# Mutating a minibinder against a phosphonate ABC transporter ATP-binding protein

The target is a bacterial phosphonate ABC transporter ATP-binding protein.

Target sequence: QSGRALRATRCKIGMIFQNYNLVYRLSVLQNVLHGRLGHMHGLKGILGLYTEEEKETALSLLEELGVGNFCYNRASDLSGGQKQRVGIARAIMQDPKLLLCDEPIASLDPFSAKVIMDVLQDMTSKRNIACIVNLHQLDVAIKYSTRIIGLHKGEIVFDGRPEELTDEVIERIYGTSKENLTIGRSEADEEAHSVDRAS

Starting binder sequence: DDEEDEEDEEEFEEEEQKIFLIALGWKSPNNSSDTKEVLRDMARLFFMLRKIRREAEEGGDDDEELEEEMEELMAKLMGLMQKLLKNSQ

Predicted structure:
Amino acid sequence: QSGRALRATRCKIGMIFQNYNLVYRLSVLQNVLHGRLGHMHGLKGILGLYTEEEKETALSLLEELGVGNFCYNRASDLSGGQKQRVGIARAIMQDPKLLLCDEPIASLDPFSAKVIMDVLQDMTSKRNIACIVNLHQLDVAIKYSTRIIGLHKGEIVFDGRPEELTDEVIERIYGTSKENLTIGRSEADEEAHSVDRAS
Amino acid sequence: DDEEDEEDEEEFEEEEQKIFLIALGWKSPNNSSDTKEVLRDMARLFFMLRKIRREAEEGGDDDEELEEEMEELMAKLMGLMQKLLKNSQ
């Protein structure tokens, strides 16, 4: 039946979202264990009965992600960066082949964003998981990616390695040479504003 | 002033329509124009999902029609992900 085939395919795809999608009244550990629900069958799935191996795997993931001390806390107790790390652990519990991240750092301060991108890079590399991230921060795209596909209004304007995004290419994609559109936009704004803003 | 304000609004809108799909740890650039088409369609779906999320925030969090539309877009995104998994082999 197509329904079972679809569920098996969804278990291979992990998803991480900007707003975390955690169940806030449940513990961190319970949220991570939810990554196994697609693999559970029958009454065991209805009752949420997890094996000791699954619990140990979840705890080990939480420790690896630096949030092991919070495993029994309610998810509502966490900061945004900590919530996102729990969401990553939940996705990894699915044992995915592909991870899709929809603006995973959009709600995070710069330090937390760096931690999350470091975590995604490390976890996916170690586990040979293909990971696709959609984001708007050019400097992050250049720093972390192995391949960038840039789109503007639905059209591909760039497809290549990050080292191919030279200043000349970036100017072509954005149609302007404003320094606030190159790498490190917010940091460049102060310098461009103080020196020779003609606009 | 009026021209600068209009250009700022247009520039802001055009800038918001830029999206970067990046691959982490993905070593096989599966050749093909098919992969570019799948990724382009994914980017369009992400843009539509973002637009609907903004409408839901402004029009109320309980709009059942917007929730159904979001579920349909997520299903299409999952279908594209399945194609990507097949193509990355």

All structures and outcomes here are computed predictions, with no experimental confirmation.

## The binder strand and the helices beside it

Lys18→Arg with Phe20→Tyr, applied to the starting binder, yields equivalent predicted binding. Both sit in the binder's strand. Arg18 lacks the backbone hydrogen bond that lysine makes to target His136. Tyr20 leaves the phenylalanine's site around target Leu138, Ala141 and Ile148, and its backbone pairs with target Ile149 instead of Leu135. The strand may compensate by realigning. The starting sequence remains the working design.

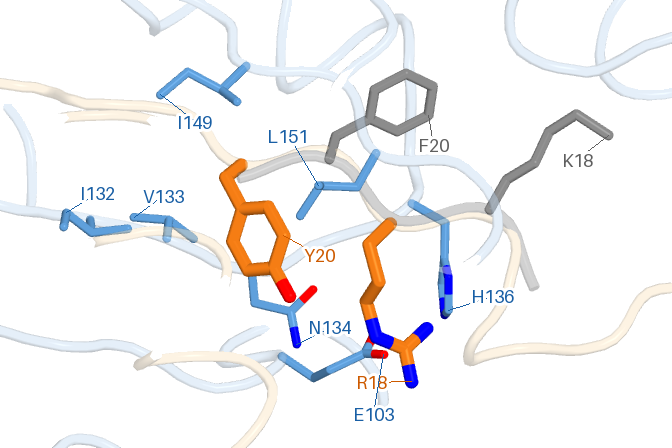
Phe20→Tyr and Lys18→Arg, with old side chains in gray, new ones in orange, and target residues including Asn134, His136 and Ile149 in blue. These views use one predicted model apiece and draw its polar contacts as dashes; the discussion ignores those that don't recur across predictions.

Glu16→Asp with Leu21→Tyr, compared with the working design, is predicted to preserve affinity. Binder position 16, in the first helix, has no stable target contact either way. In the strand, Leu21 lies against target Ile132 and Asn134, whereas Tyr21 meets Leu138, Ala141 and Ile148, perhaps trading one packing surface for another. Neither mutation is kept.

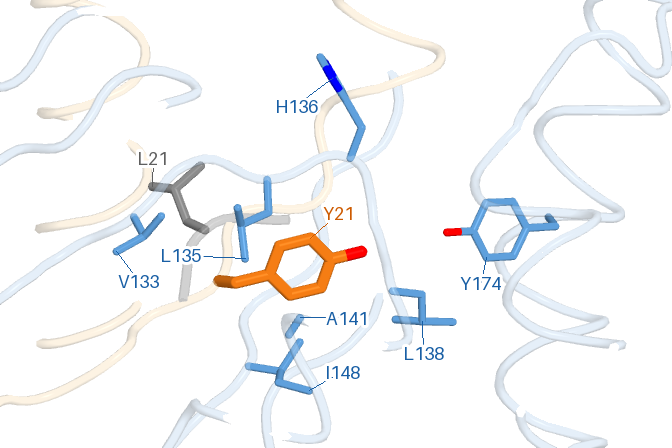
Leu21→Tyr with target Leu138, Ala141 and Ile148.

Benchmarked against the working design, the candidate with Lys18→Leu and Ile19→Met ranks equally for predicted binding. Both strand positions keep their backbone hydrogen bonds. Leu18 adds packing against target His152 and Ile173, and Met19 reaches target His136. The added contacts bring no clear gain, and the pair is set aside.

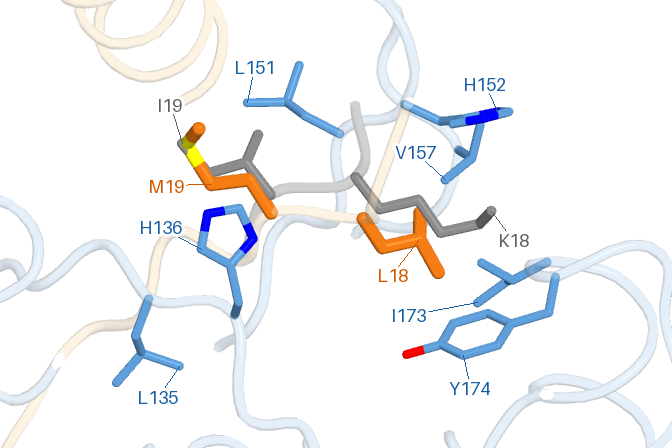
Ile19→Met and Lys18→Leu with target His136, Leu151, Ile173 and Tyr174.

Glu4→Asp with Phe20→Met, placed in the working design, seems inconsequential for predicted binding. Binder position 4, in the first helix, makes no lasting contact. Met20 keeps target Ile148 and finds Ile173, but loses the ring's other packing and the backbone bond to target Leu135. The contacts do not explain why this is tolerated. The working design is unchanged.

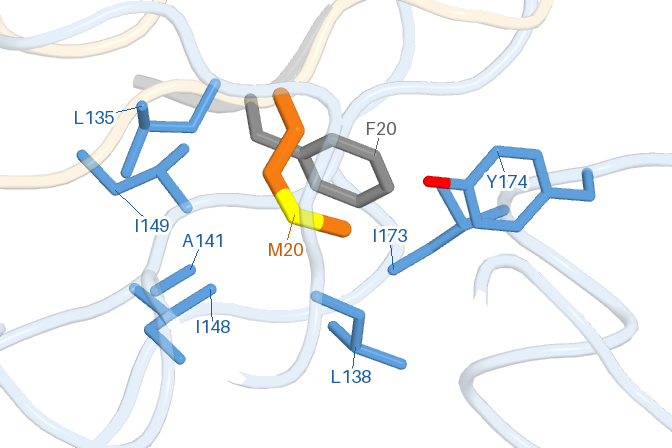
Phe20→Met with target Leu135, Ile148 and Ile173.

Lys18→Arg with Lys36→Ile yields a binder predicted to match the working design. Arg18 again only grazes the target and loses the backbone bond to its His136. In the second helix, Ile36 rests against target Arg147, where lysine had only brushed target Asp159. Loss and gain may cancel, or both may matter little. Neither mutation is carried forward.

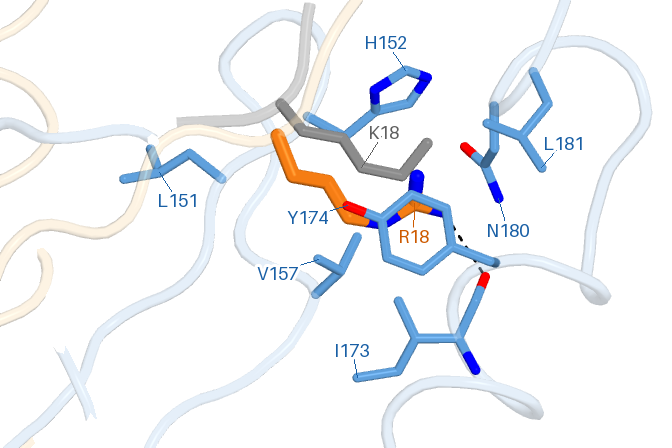
Lys18→Arg with target Leu151, His152 and Tyr174.

Glu16→Asp with Phe46→Tyr is predicted to reduce affinity relative to the working design. Asp16 still has no steady contact and was tolerated earlier, which points toward position 46 in the second helix. Phe46 lies against target Leu100, Asp102 and Asn134. Tyrosine gives up Asp102 and hydrogen-bonds to the backbone of target Cys101, a bond that may not repay the cost of burying a hydroxyl. The candidate is dropped.

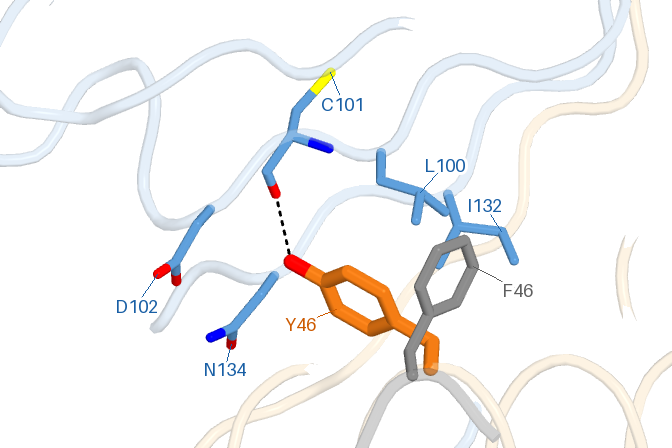
Phe46→Tyr with target Leu100, Cys101 and Asp102, the old binder overlaid on the new pose.

Against the working design, the candidate with Ile22→Leu and Leu24→Phe ranks equally for modelled binding. Leu22 loses the strand's backbone bond to target Val133 and its contact with Ile148. Phe24 stays paired with target Cys131, while its larger ring reaches Met117, Leu120 and Gln121 on a target helix. That reach may offset the loss at position 22. Neither is retained.

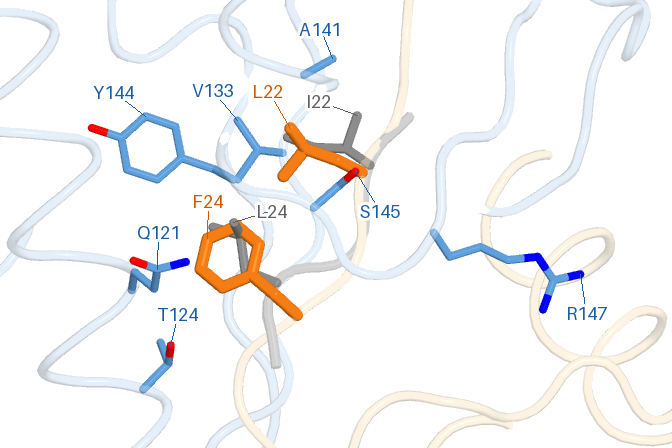
Leu24→Phe and Ile22→Leu with target Gln121, Val133 and Ala141.

In the working design, Ala23→Asp with Leu77→His appears unfavorable to predicted binding. The candidate cannot be placed reliably, so its contacts are unknown. Beforehand, Ala23 in the strand makes backbone bonds to target Thr146 and Arg147, and Leu77 in the third helix skims target Leu100. Either polar replacement could disturb the fit, and both are discarded.

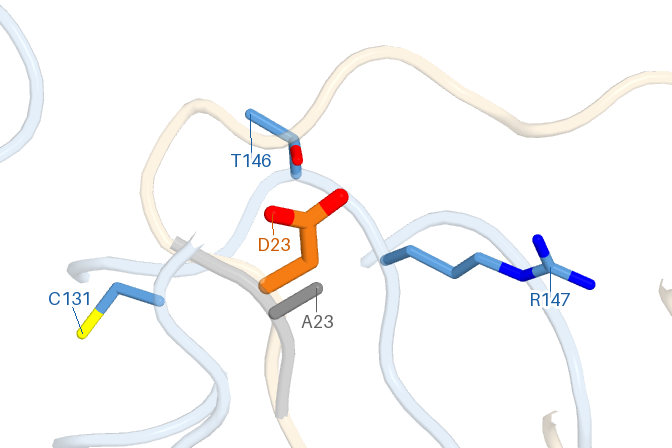
Ala23→Asp with target Cys131, Thr146 and Arg147.

Phe20→Met with Ala23→Asn yields predicted binding equivalent to that of the working design. This time Met20 keeps the backbone bond to target Leu135 and most of the hydrophobic packing. Asn23 preserves alanine's bonds to target Thr146 and Arg147, suggesting that this position works mainly through its backbone. The working design stays as it is.

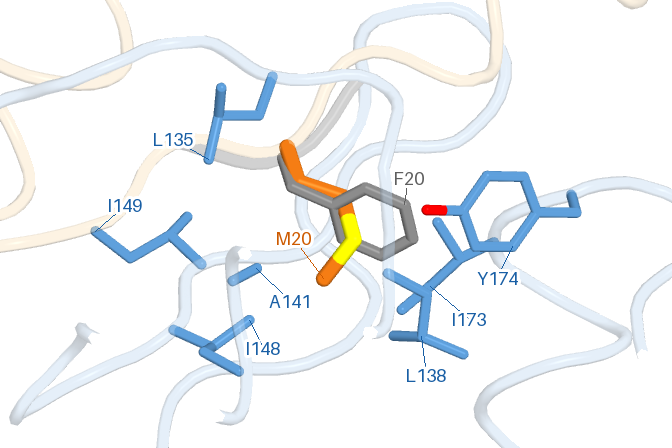
Phe20→Met with target Leu135, Leu138, Ala141 and Ile148.

Leu24→Ser with Leu84→Ile, compared with the working design, is predicted to reduce affinity. No dependable pose emerges. Binder Leu84, in the third helix, has no steady target contact, whereas Leu24 sits against target Cys131, Val133 and Tyr144. A small polar serine would plausibly leave that patch uncovered, though the two mutations are not separated. Both leucines stay.

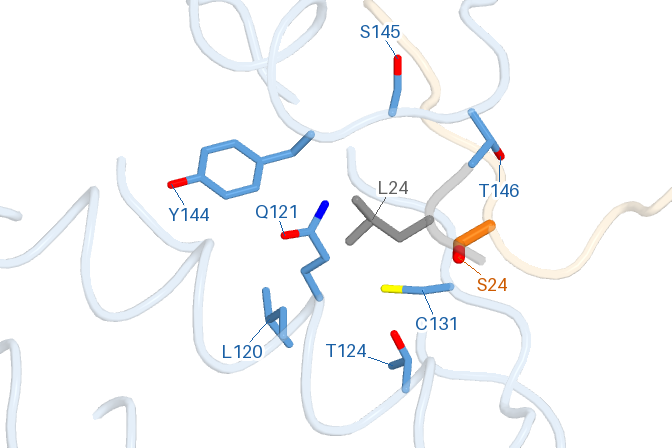
Leu24→Ser with target Leu120, Cys131 and Tyr144.

## The second helix, the loop and the neighboring strand

Benchmarked against the working design, the candidate with Ser28→Arg and Arg50→His ranks higher for predicted binding. Binder loop position 28 has no stable contact before or after. In the second helix, Arg50 only grazes target Glu103 and His136, while His50 lies against target Asp102 and Glu103 and hydrogen-bonds to Asp102. This fit to an acidic patch may explain the gain, despite lost strand contacts that include binder Phe20's backbone bond. Both mutations enter the working design.

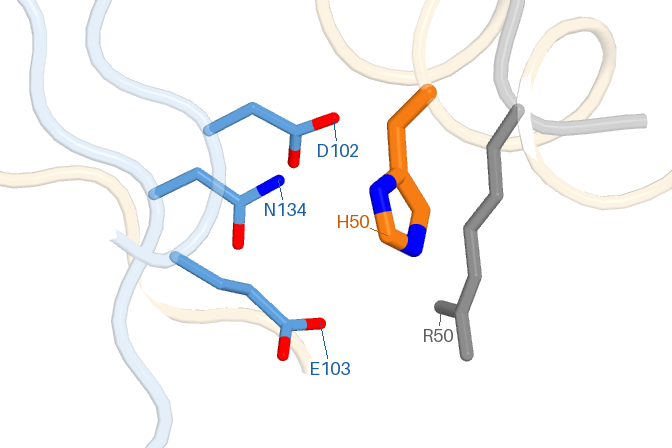
Arg50→His with target Asp102, Glu103 and Asn134, the old binder overlaid on the new pose.

Ile19→Met with Arg28→Lys seems inconsequential for the predicted binding of this new working design. Ile19 here rests on target Tyr174, while Met19 makes only glancing contacts, and binder Lys18 picks up Tyr174 instead. The loop mutation swaps one positive residue for another without engaging the target. Neither is kept.

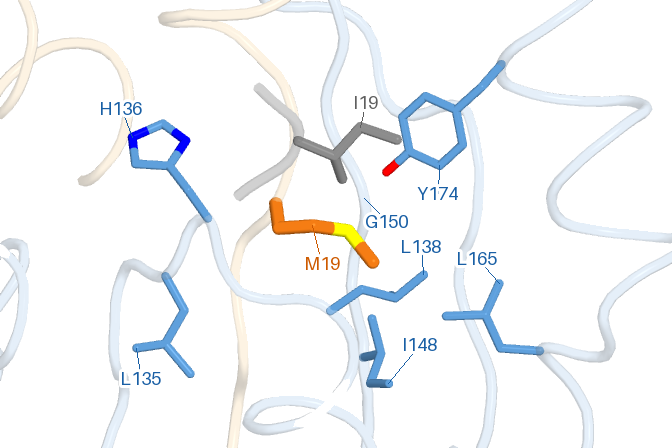
Ile19→Met with target Leu135, His136 and Tyr174, the old binder overlaid on the new pose.

Phe47→Trp with His50→Tyr, applied to the working design, yields a binder predicted to be tighter. Trp47 sets a larger ring against the same target residues, Leu151, Lys153 and Gly154. Tyr50 leaves the acidic patch for target His136. The pose shifts, and binder Ile19 gains a backbone bond to target Leu151. Larger aromatics on the second helix may help seat the strand. Both are carried forward.

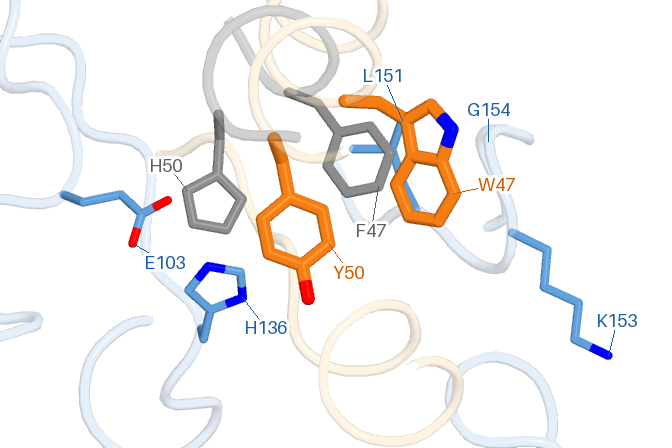
Phe47→Trp and His50→Tyr with target His136, Leu151 and Lys153, the old binder overlaid on the new pose.

Ile22→Val with Arg44→Glu is predicted to reduce affinity sharply compared with the working design. The shorter Val22 stays paired with target Val133 but no longer reaches Ile148. In the second helix, Glu44 loses arginine's light contact with target Leu151 and Ile156. Binder Phe20, Leu39 and Phe46 also shed packing. Thinner packing and the charge reversal may both contribute, but the contacts do not fully explain so large a drop. The candidate is rejected.

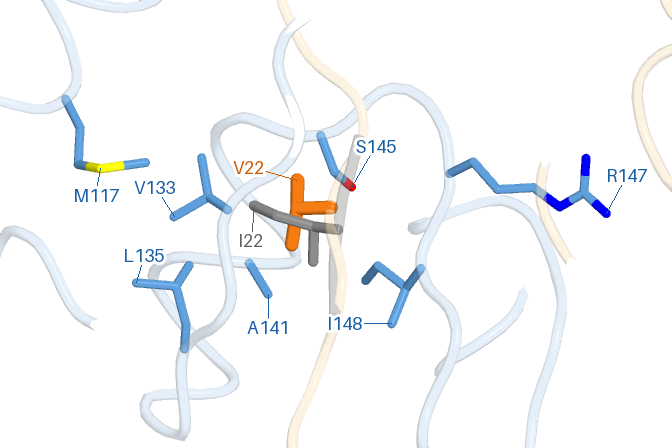
Ile22→Val with target Val133, Ala141, Ser145 and Ile148.

## The start of the strand and the surrounding contacts

Set against the working design, the candidate with Gln17→Leu and Ile19→Val ranks lower for predicted binding. Binder position 17, at the end of the first helix, touches the target only lightly either way. Val19 loses the backbone bond to target Leu151 and firm contact with His136, and neighboring binder Phe20 loses packing too. This suggests a loosened strand, and neither mutation is adopted.

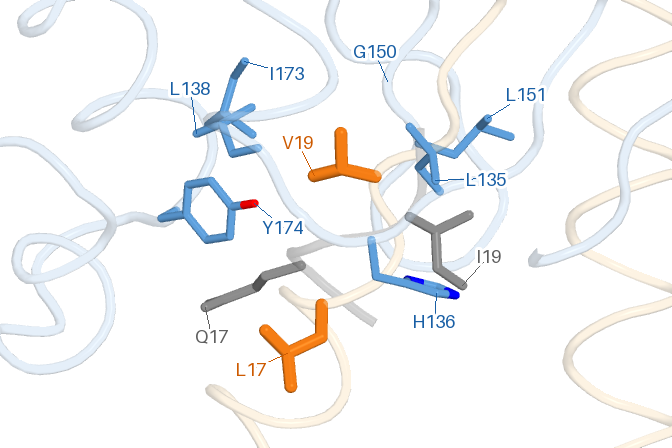
Ile19→Val and Gln17→Leu with target His136, Gly150 and Leu151.

Lys18→Val with Ile19→Met, placed in the working design, appears favorable to predicted binding. Val18 gains a backbone hydrogen bond to target His136 and covers Ile173 as well as Tyr174. Met19 stays paired with target Leu151 and adds Asn134, while binder Gln17 gains a backbone bond to target Lys153. Valine's preference for strands may help. Met19 brought no gain in earlier pairings, but those had different backgrounds, so the credit stays with the pair. Both join the working design.

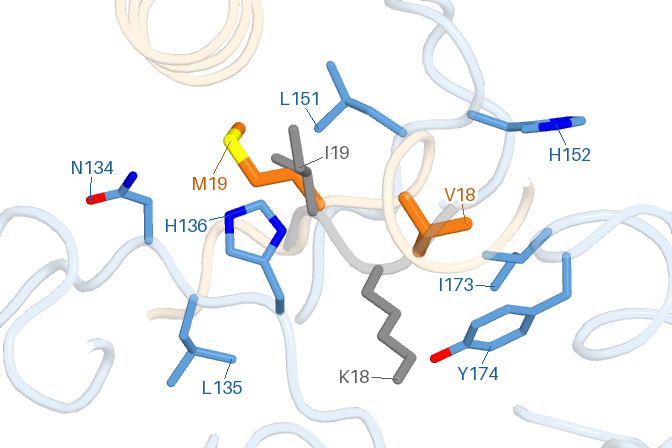
Lys18→Val and Ile19→Met with target Asn134, His136, Ile173 and Tyr174.

Trp26→Met with Tyr50→His yields a binder predicted to be looser than the working design. In the loop, Met26 keeps target Ala130 but loses Ile132. His50 returns from target His136 to Asp102 and Glu103, and binder Gln17 loses its hold on target Lys153. The restored hydrogen bond to Asp102 apparently does not make up for these losses, though either mutation could be responsible. Trp26 and Tyr50 stay.

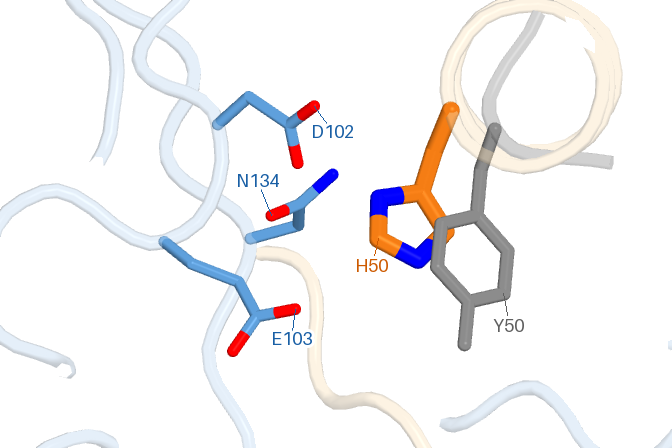
Tyr50→His with target Asp102, Glu103 and Asn134, the old binder overlaid on the new pose.

Glu15→Ala with Arg44→Tyr, compared with the working design, is predicted to reduce affinity. In the first helix, Glu15 rests against target Tyr174, which alanine scarcely reaches. Tyr44 keeps target Ile156 and adds Leu151, yet binder Gln17 again loses its backbone bond to target Lys153. Weaker anchoring of the first helix or removal of the positive charge may outweigh the added packing. Neither mutation is kept.

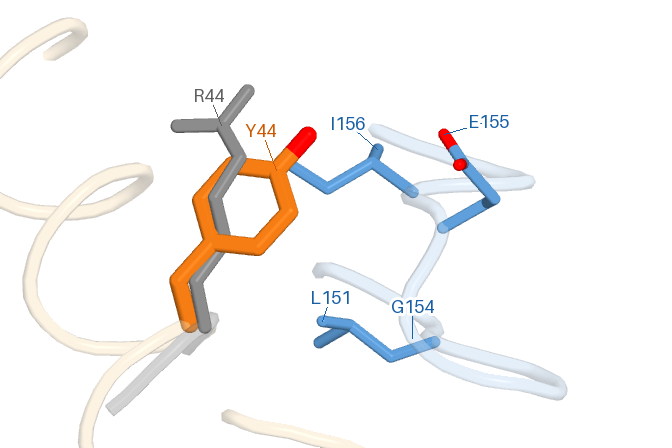
Arg44→Tyr with target Leu151, Gly154, Glu155 and Ile156.

## The whole interface

The best design carries Lys18→Val, Ile19→Met, Ser28→Arg, Phe47→Trp and Arg50→Tyr. It ranks far above the start for predicted binding, and its interface is modelled with confidence.

Final binder sequence: DDEEDEEDEEEFEEEEQVMFLIALGWKRPNNSSDTKEVLRDMARLFWMLYKIRREAEEGGDDDEELEEEMEELMAKLMGLMQKLLKNSQ

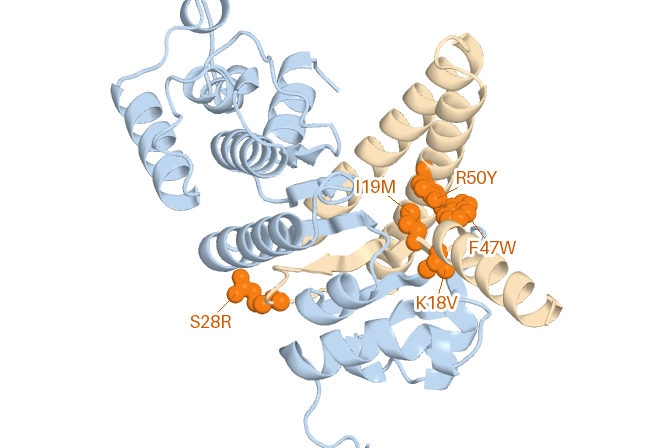
The whole final complex, with the target in pale blue, the binder in pale orange and side chains that differ from the start as orange spheres.

The predictions favor a binder strand, positions 18 to 24, whose backbone pairs with target Cys131, Val133 and Leu135 on one side and Thr146, Arg147, Ile149 and Leu151 on the other. Its side chains are mostly hydrophobic: Val18 and Met19 together near target His136, Phe20 and Ile22 against target Ala141 and Ile148, Leu21 on target Ile132, and leucine or phenylalanine at 24. Position 20 also tolerates methionine or tyrosine, and position 23 accepts alanine or asparagine.

On the binder's second helix, they favor Phe46 against target Leu100, and the aromatic pair Trp47 and Tyr50 against target Lys153 and His136, respectively. Binder Arg40 and Arg53 form salt bridges with target Asp159 and Asp102, and the third helix lays Met78, Met81 and Leu85 over the patch around target Ile13 and Leu98, although these positions go untested.

The predictions disfavor candidates that shorten binder position 19 or 22 to valine, put aspartate at 23 or serine at 24, add a hydroxyl to Phe46, or replace Trp26 or Arg44. Each warning comes from paired mutations, so the partner may share the cost. Overall, an extra contact or hydrogen bond does not by itself improve predicted binding, and it is best judged alongside what happens to the strand's pairing and packing.